# A minibinder against a DUF1064 domain

The target is a DUF1064 domain-containing protein, or possibly one domain of it.

Target sequence: MRANTLLALGRLKPGQMNKTETAYRDHLRALKAAGEVLDFRFEAITLKLAQDLRYTPDFFVLKPDGSIEFHEVKGSRAIFRDDAKAKCKMCAQLNQWATLIVVYPRRKKDGGGWEYETFEPSNLW

Starting binder, 64 residues: QNFEVEYEINRNINGYSIEIIYRMRDDDDDDDDDEDFLSRFLKALEKQAKKVYGPDVEITVSLL

Structure prediction before any mutation:
Amino acid sequence: MRANTLLALGRLKPGQMNKTETAYRDHLRALKAAGEVLDFRFEAITLKLAQDLRYTPDFFVLKPDGSIEFHEVKGSRAIFRDDAKAKCKMCAQLNQWATLIVVYPRRKKDGGGWEYETFEPSNLW
Amino acid sequence: QNFEVEYEINRNINGYSIEIIYRMRDDDDDDDDDEDFLSRFLKALEKQAKKVYGPDVEITVSLL
């Protein structure tokens, strides 16, 4: 219940992007135009982690080589708490046909762009 | 344009099965982009699932 409540009561309704997610979507658009991403969708795929626990990653991303990635956008590492990390680890373990990636904006004084943290099943356990 | 796709993997004595249930938004959107996305997703999922769970993985897709 609490995990579902946190997810269901998140910052925004489905179909709405916060500022960081919007910036990342624009980044993905550029990658798609450059041929480095074949397709992407915001909140398009919901993954069942347990009977009453579902998780919708921010972005589905299809790579040109056919691999599937899910990208979760966070405003900073400080707000990525232990319960959210546990969910990401569970997601990566249960859905090994895809790669779960958490994305953070890099501060402008640090060069800008994005930092990535990959959650892979073989490396988590 | 949103698909809402729910997906579940079950591990049982006979191997793995994957159930995909998808739901299109209730807008009257018929554009080709939705069909292209679903087709690409399902094709990619099948390919990746067979790599991970074996070529005999059973995949069922249902429109909700």
């Amino acid at each position: 219940m609490r995990a579902n409540t946190l997810l269901a009561l998140g910052r925004l309704k489905p179909g709405q992007m916060n500022k960081t997610e919007t910036a990342y979507r624009d980044h993905l658009r550029a990658l798609k135009a450059a041929g480095e991403v074949l397709d992407f969708r915001f909140e398009a795929i919901t993954l069942k982690l347990a009977q009453d626990l579902r998780y919708t990653p921010d972005f589905f991303v299809l790579k040109p080589d056919g691999s599937i990635e899910f990208h979760e956008v966070k405003g900073s590492r400080a707000i990525f708490r232990d319960d959210a990390k546990a969910k990401c680890k569970m997601c990566a373990q249960l859905n090994q046909w895809a790669t779960l990636i958490v994305v953070y904006p890099r501060r402008k004084k640090d060069g800008g762009g994005w930092e990535y943290e990959t959650f892979e099943p073989s490396n988590l356990w | 344009q949103n698909f809402e796709v729910e997906y579940e993997i079950n591990r049982n004595i006979n191997g793995y099965s994957i159930e995909i249930i998808y739901r299109m938004r209730d807008d009257d959107d018929d554009d080709d982009d939705d069909e292209d996305f679903l087709s690409r997703f399902l094709k990619a999922l099948e390919k990746q699932a067979k790599k991970v769970y074996g070529p005999d993985v059973e995949i069922t897709v249902s429109l909700l």

The site lay mostly on the target's strands and loops. Target I45, L47, F60, I68 and W97 formed a hydrophobic surface, bordered by the charged D39, R41, K48 and R54. The binder's first strand ran along target T46, while its helix laid F37, F41 and L45 against the hydrophobic surface.

All structures and changes in binding described here came from a predictive model, with nothing measured in the lab. Each variant was compared with the baseline, the best design up to that point.

## The helix and its surroundings

The first variant, F37M with Y53L, was expected to be a weaker binder. In the helix, binder F37 had rested against target R41, A44 and F60, and methionine kept only R41 and F60. Binder Y53 had hydrogen-bonded to the backbone of target L94, which a leucine side chain cannot do. The binder also moved, and either substitution could have been responsible.

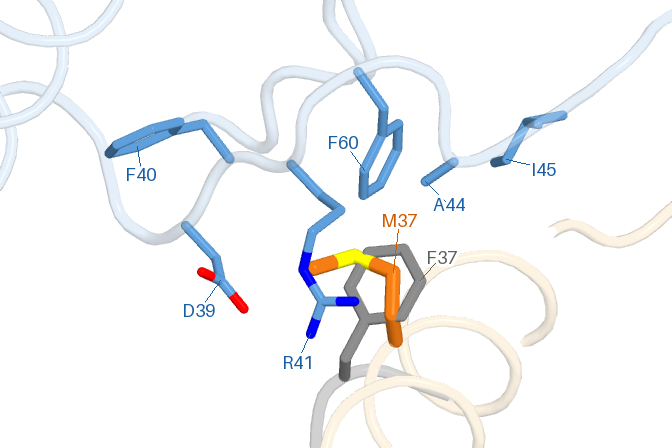
F37M near target R41, A44 and F60, with the old side chain gray, the new one orange and target residues blue. These views use one predicted model apiece and draw its polar contacts as dashes; the description keeps to bonds found in a majority of the models.

F3W, F37Q and L45P together made binding less likely, by the model. Binder W3, on the first strand, reached target R41, while binder Q37 traded hydrophobic contacts for hydrogen bonds to target D39 and R41. Binder P45 touched target F60 and I68 as well as W97, but proline tends to distort helices. That may explain why neighboring binder F41 lost target I45.

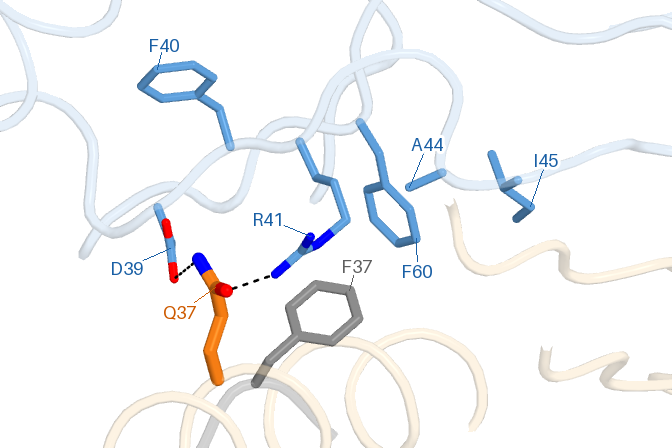
F37Q beside target D39, R41 and F60.

Combining E6P, A44V and Q48D gave a weaker predicted binder. Proline removed the salt bridge from binder E6 to target R54. Binder V44 added target L62 to its contact with I68, but the short D48 lost glutamine's hydrogen bond to the target G66 backbone and only grazed W97. The binder moved, and its V5 no longer paired with target T46, plausibly because proline disrupted the strand.

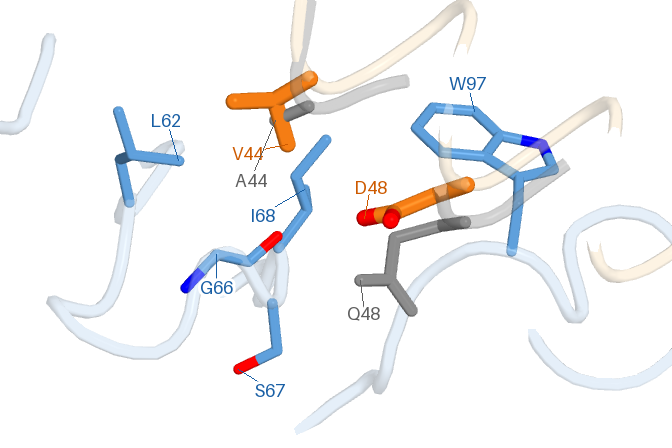
Q48D and A44V near target L62, G66, I68 and W97.

With D33E, F37R and Y53R, the model found binding about as likely as before. Binder E33 lost aspartate's salt bridge to target R41, and binder R53 made no lasting contact. Binder R37 formed a salt bridge with target D39, though it also approached the positive K32 and R41. The binder docked differently, so the tie said little about the original contacts. The baseline stayed.

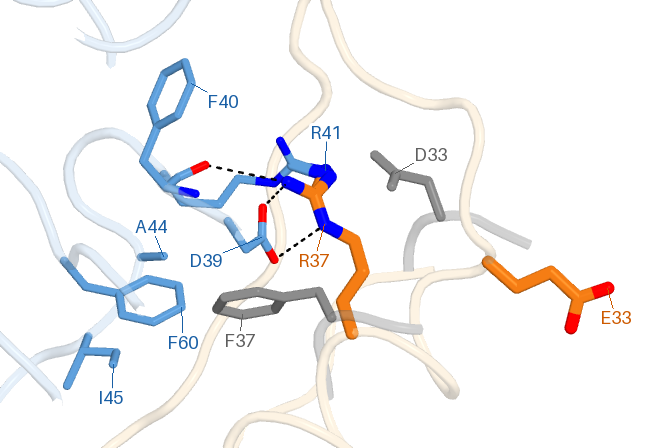
F37R and D33E with target D39, F40 and R41.

The variant carrying E4D, A44I and L45Y was less likely to bind, by the model, which could not place it reliably. Binder E4 had only brushed the target, whereas binder A44 and L45 had sat against target I68 and W97, respectively. Enlarging both helix residues may have crowded the interface, but no dependable structure could confirm that.

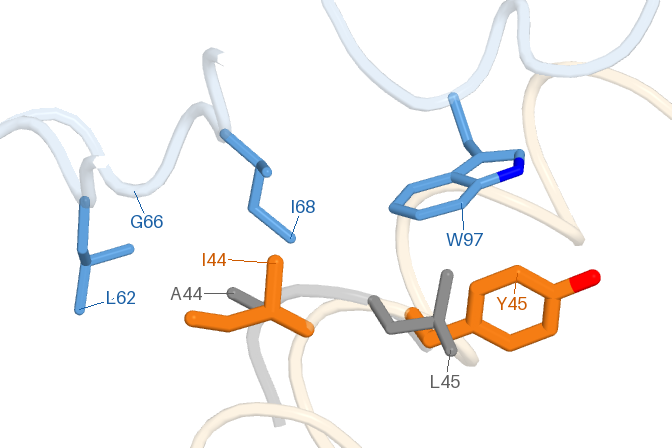
A44I and L45Y near target I68 and W97.

D33N, R40E and F41T were also expected to weaken binding. Neutral N33 gave up the binder's salt bridge to target R41, and binder E40 largely withdrew from target L62. Binder F41 had covered target I45, F60 and W97, but the small, polar threonine reached only F60. The binder moved and lost its V5 backbone pairing with target T46.

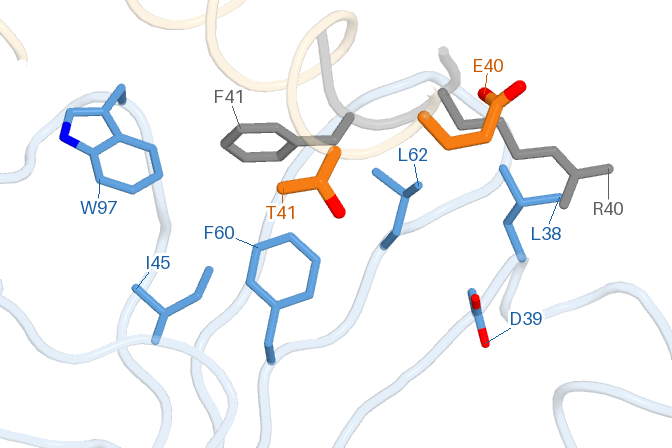
F41T and R40E with target I45, F60, L62 and W97.

Pairing F37Y with A44R lowered the modelled likelihood of binding. Binder Y37 kept target R41 and F60 and exchanged A44 for D39. Binder R44 stretched beyond target I68 to L62 and G66, and hydrogen-bonded to the K63 backbone. The binder repositioned, and the added contacts did not explain the decline.

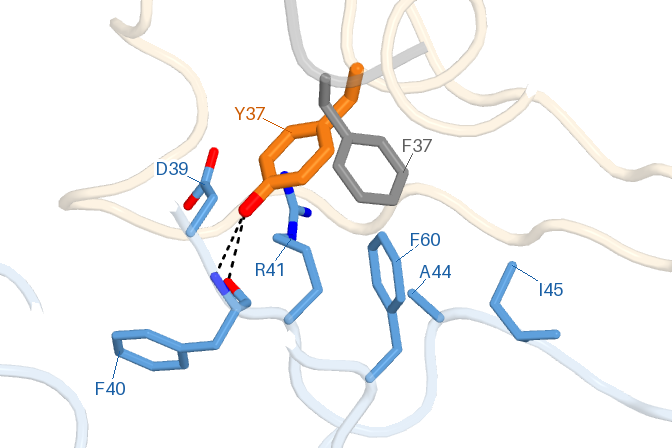
F37Y beside target D39, R41 and F60.

D32E alone left predicted binding essentially unchanged. Neither side chain at this binder helix position engaged the target consistently, and both carry the same charge. The starting design remained the baseline.

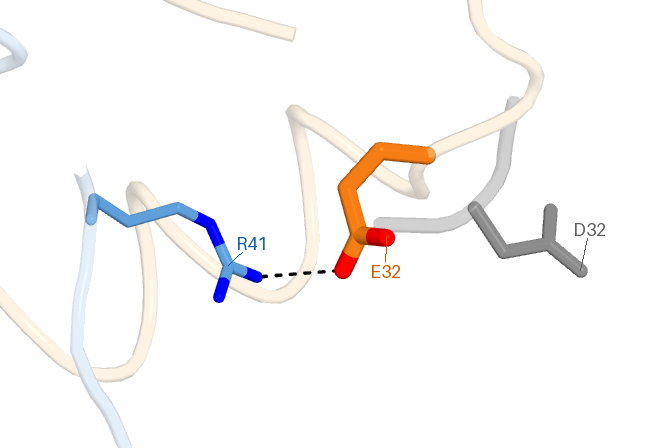
D32E near target R41, with the old binder overlaid on the new pose.

F37L with F41I was expected to be a stronger binder and became the baseline. Binder L37 lay against target D39 and R41, leaving A44 and F60. Binder I41 kept target I45 and F60 but released W97. As the binder resettled, its F3 met target R41, its L45 reached target I45, and its Q48 switched its hydrogen bond from the target G66 backbone to that of W97. Two smaller hydrophobic side chains may have let the helix seat better.

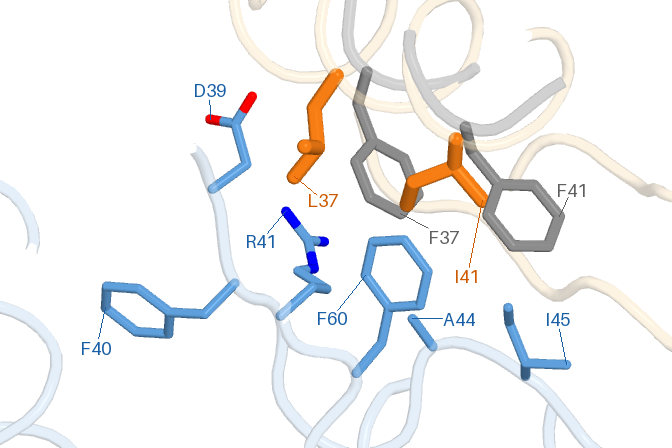
F37L and F41I with target D39, R41, I45 and F60, the old binder overlaid on the new pose.

L37F, restoring the original residue, made binding far less likely, by the model. The ring kept target D39 and R41 and regained F60, but the binder moved again. This single substitution showed that the model preferred leucine to phenylalanine here, at least alongside binder I41. The extra bulk perhaps disturbed the fit.

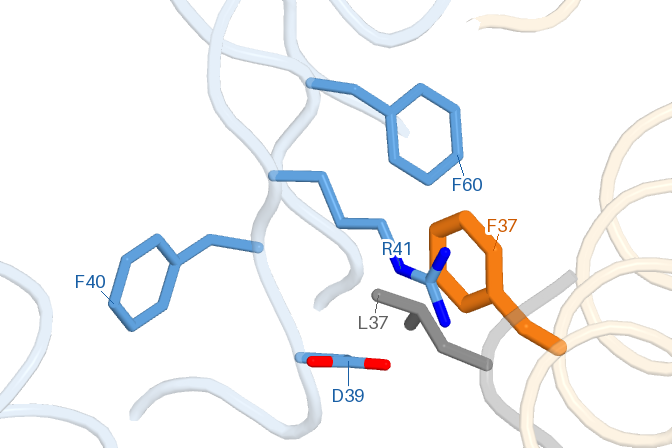
L37F beside target D39, R41 and F60.

## The second strand and adjoining loop

R25Q was expected to be a much weaker binder, and the model found no reliable placement for it. Binder R25 sat in a loop without any persistent target contact, so contacts offered no explanation. Its positive charge may have helped balance the long run of aspartates that follows it.

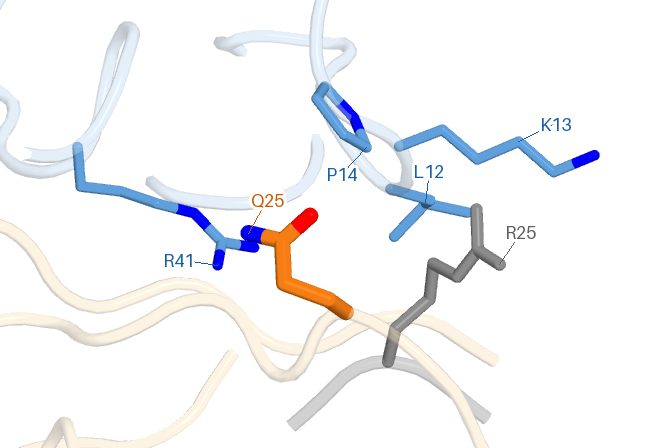
R25Q near target L12, K13, P14 and R41, with the variant overlaid on the earlier design's pose.

Predicted binding also fell sharply with R23L. Binder R23, on the second strand, had touched target L6, and leucine lost that contact. The first strand appeared to slide along the target: binder F3 left target R41 and paired with T46, while binder Y7 lost T46 and L47. The arginine may have helped hold the strands in register.

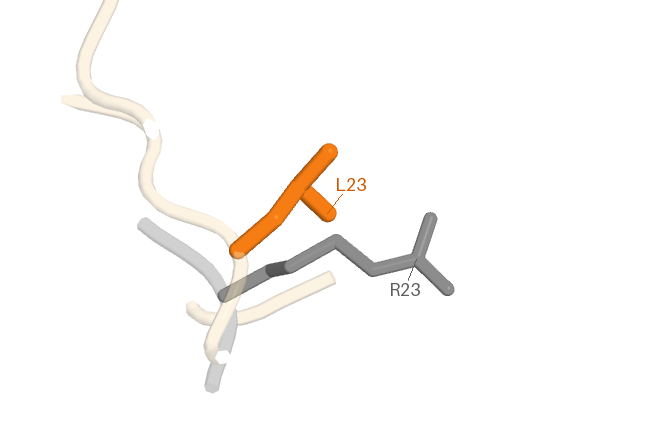
R23L, with the old binder overlaid on the new pose and no target residue close enough to draw.

R25E with Y53F was far less likely to bind, by the model, and its placement was again uncertain. Binder Y53 had rested on target W97 in the baseline, and phenylalanine removed its hydroxyl. The two effects could not be separated, but the result was consistent with a need for positive charge at binder position 25.

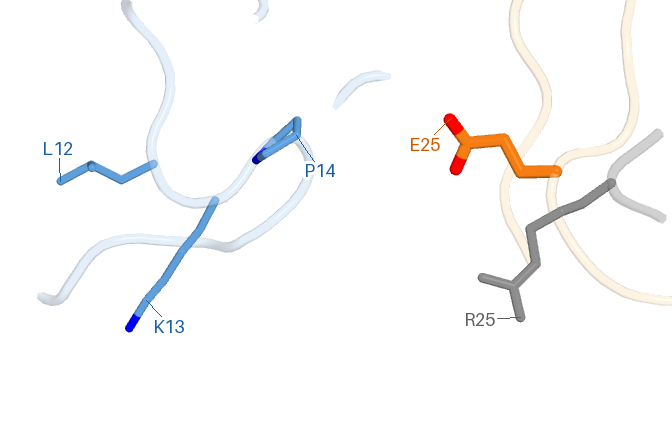
R25E near target L12, K13 and P14.

## The first strand and its surroundings

E4Q gave a stronger predicted binder and was carried forward. Binder E4 had lain against target R11, whereas glutamine only skimmed target L9 and G10. The contacts did not account for the gain, though shedding a negative charge may have suited this very acidic binder.

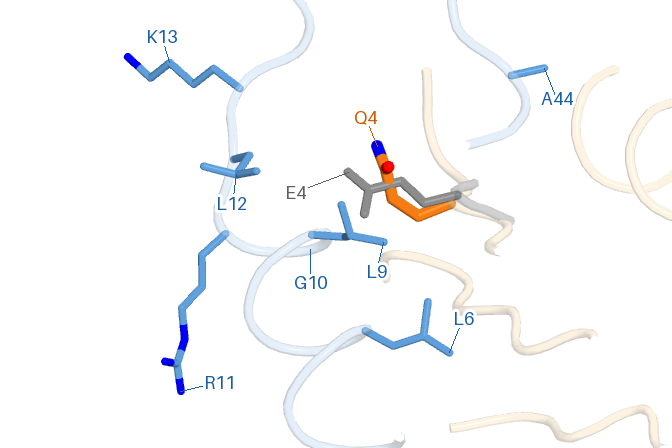
E4Q near target L9, G10 and R11.

V5M, E6D and A49I together raised the modelled likelihood of binding, and all three joined the baseline. Binder M5 kept valine's contacts with target I45 and T46, adding packing and backbone pairing with target A44. Binder D6 left target L9 and K48 but formed a salt bridge with R11 as well as R54. In the helix, binder I49 reached target W97, which alanine had not. Binder L45 gained target F60 and I68, while binder I41 lost target I45 and binder Y53 lost target W97. No substitution could be credited individually.

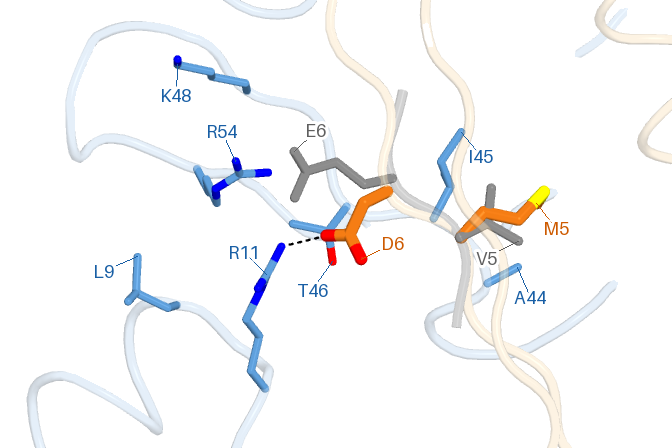
E6D and V5M with target R11, A44, I45, T46 and R54.

F3Y with Y7V was expected to bind more weakly. Binder Y3 still lay against target R41. Binder V7 kept its backbone pairing with target T46 and K48 and still touched L47 and W97, but lost tyrosine's contact with target I45 and its hydrogen bond to W97. Salt bridges to target K48 and R41 also disappeared. Losing the tyrosine seemed the likelier cause, though it was not tested alone.

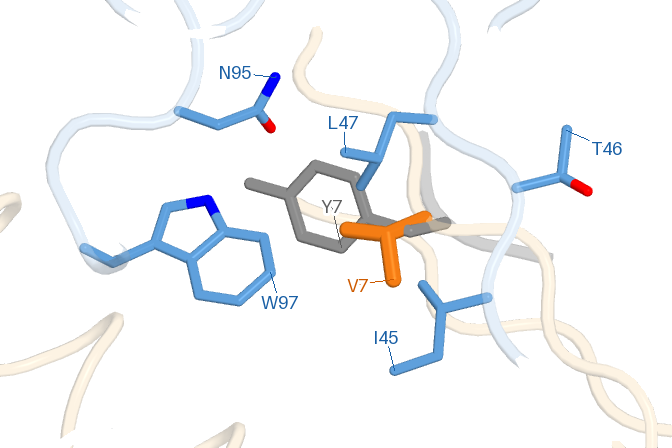
Y7V beside target I45, L47 and W97.

## The whole interface

The best design carried E4Q, V5M, E6D, F37L, F41I and A49I. It had a confidently modelled interface and was expected to be a far stronger binder than the starting design.

Final sequence: QNFQMDYEINRNINGYSIEIIYRMRDDDDDDDDDEDLLSRILKALEKQIKKVYGPDVEITVSLL

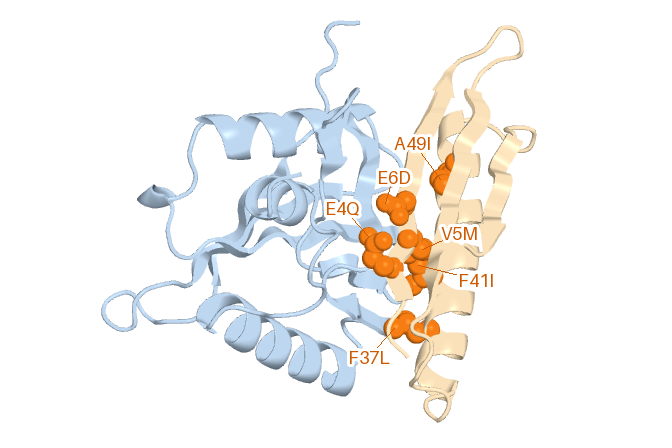
The final complex, with the target pale blue, the binder pale orange and side chains that differ from the start as orange spheres.

The predictions favor a binder strand that pairs with the backbone of target A44, T46 and K48. In the best design, binder M5 and Y7 covered target I45, with the tyrosine also reaching L47 and hydrogen-bonding to W97. Acidic side chains at binder positions 6 and 8 met target R11, R54 and K48, while position 4 fared better as neutral glutamine.

On the helix, the model favors aliphatic side chains: binder L37 beside target D39, and binder I41, L45 and I49 across target I45, F60, I68 and W97. Around them, binder Q48 hydrogen-bonded to the target G66 backbone, and binder D34 and R40 formed salt bridges with target R41 and D39, respectively.

The predictions argue most clearly against restoring phenylalanine at binder position 37 alongside I41, and against replacing binder R23 or R25, despite their limited target contact. More tentatively, since these came in combinations, they disfavor proline in the strand or helix, larger residues at binder position 44, and shrinking binder Y7.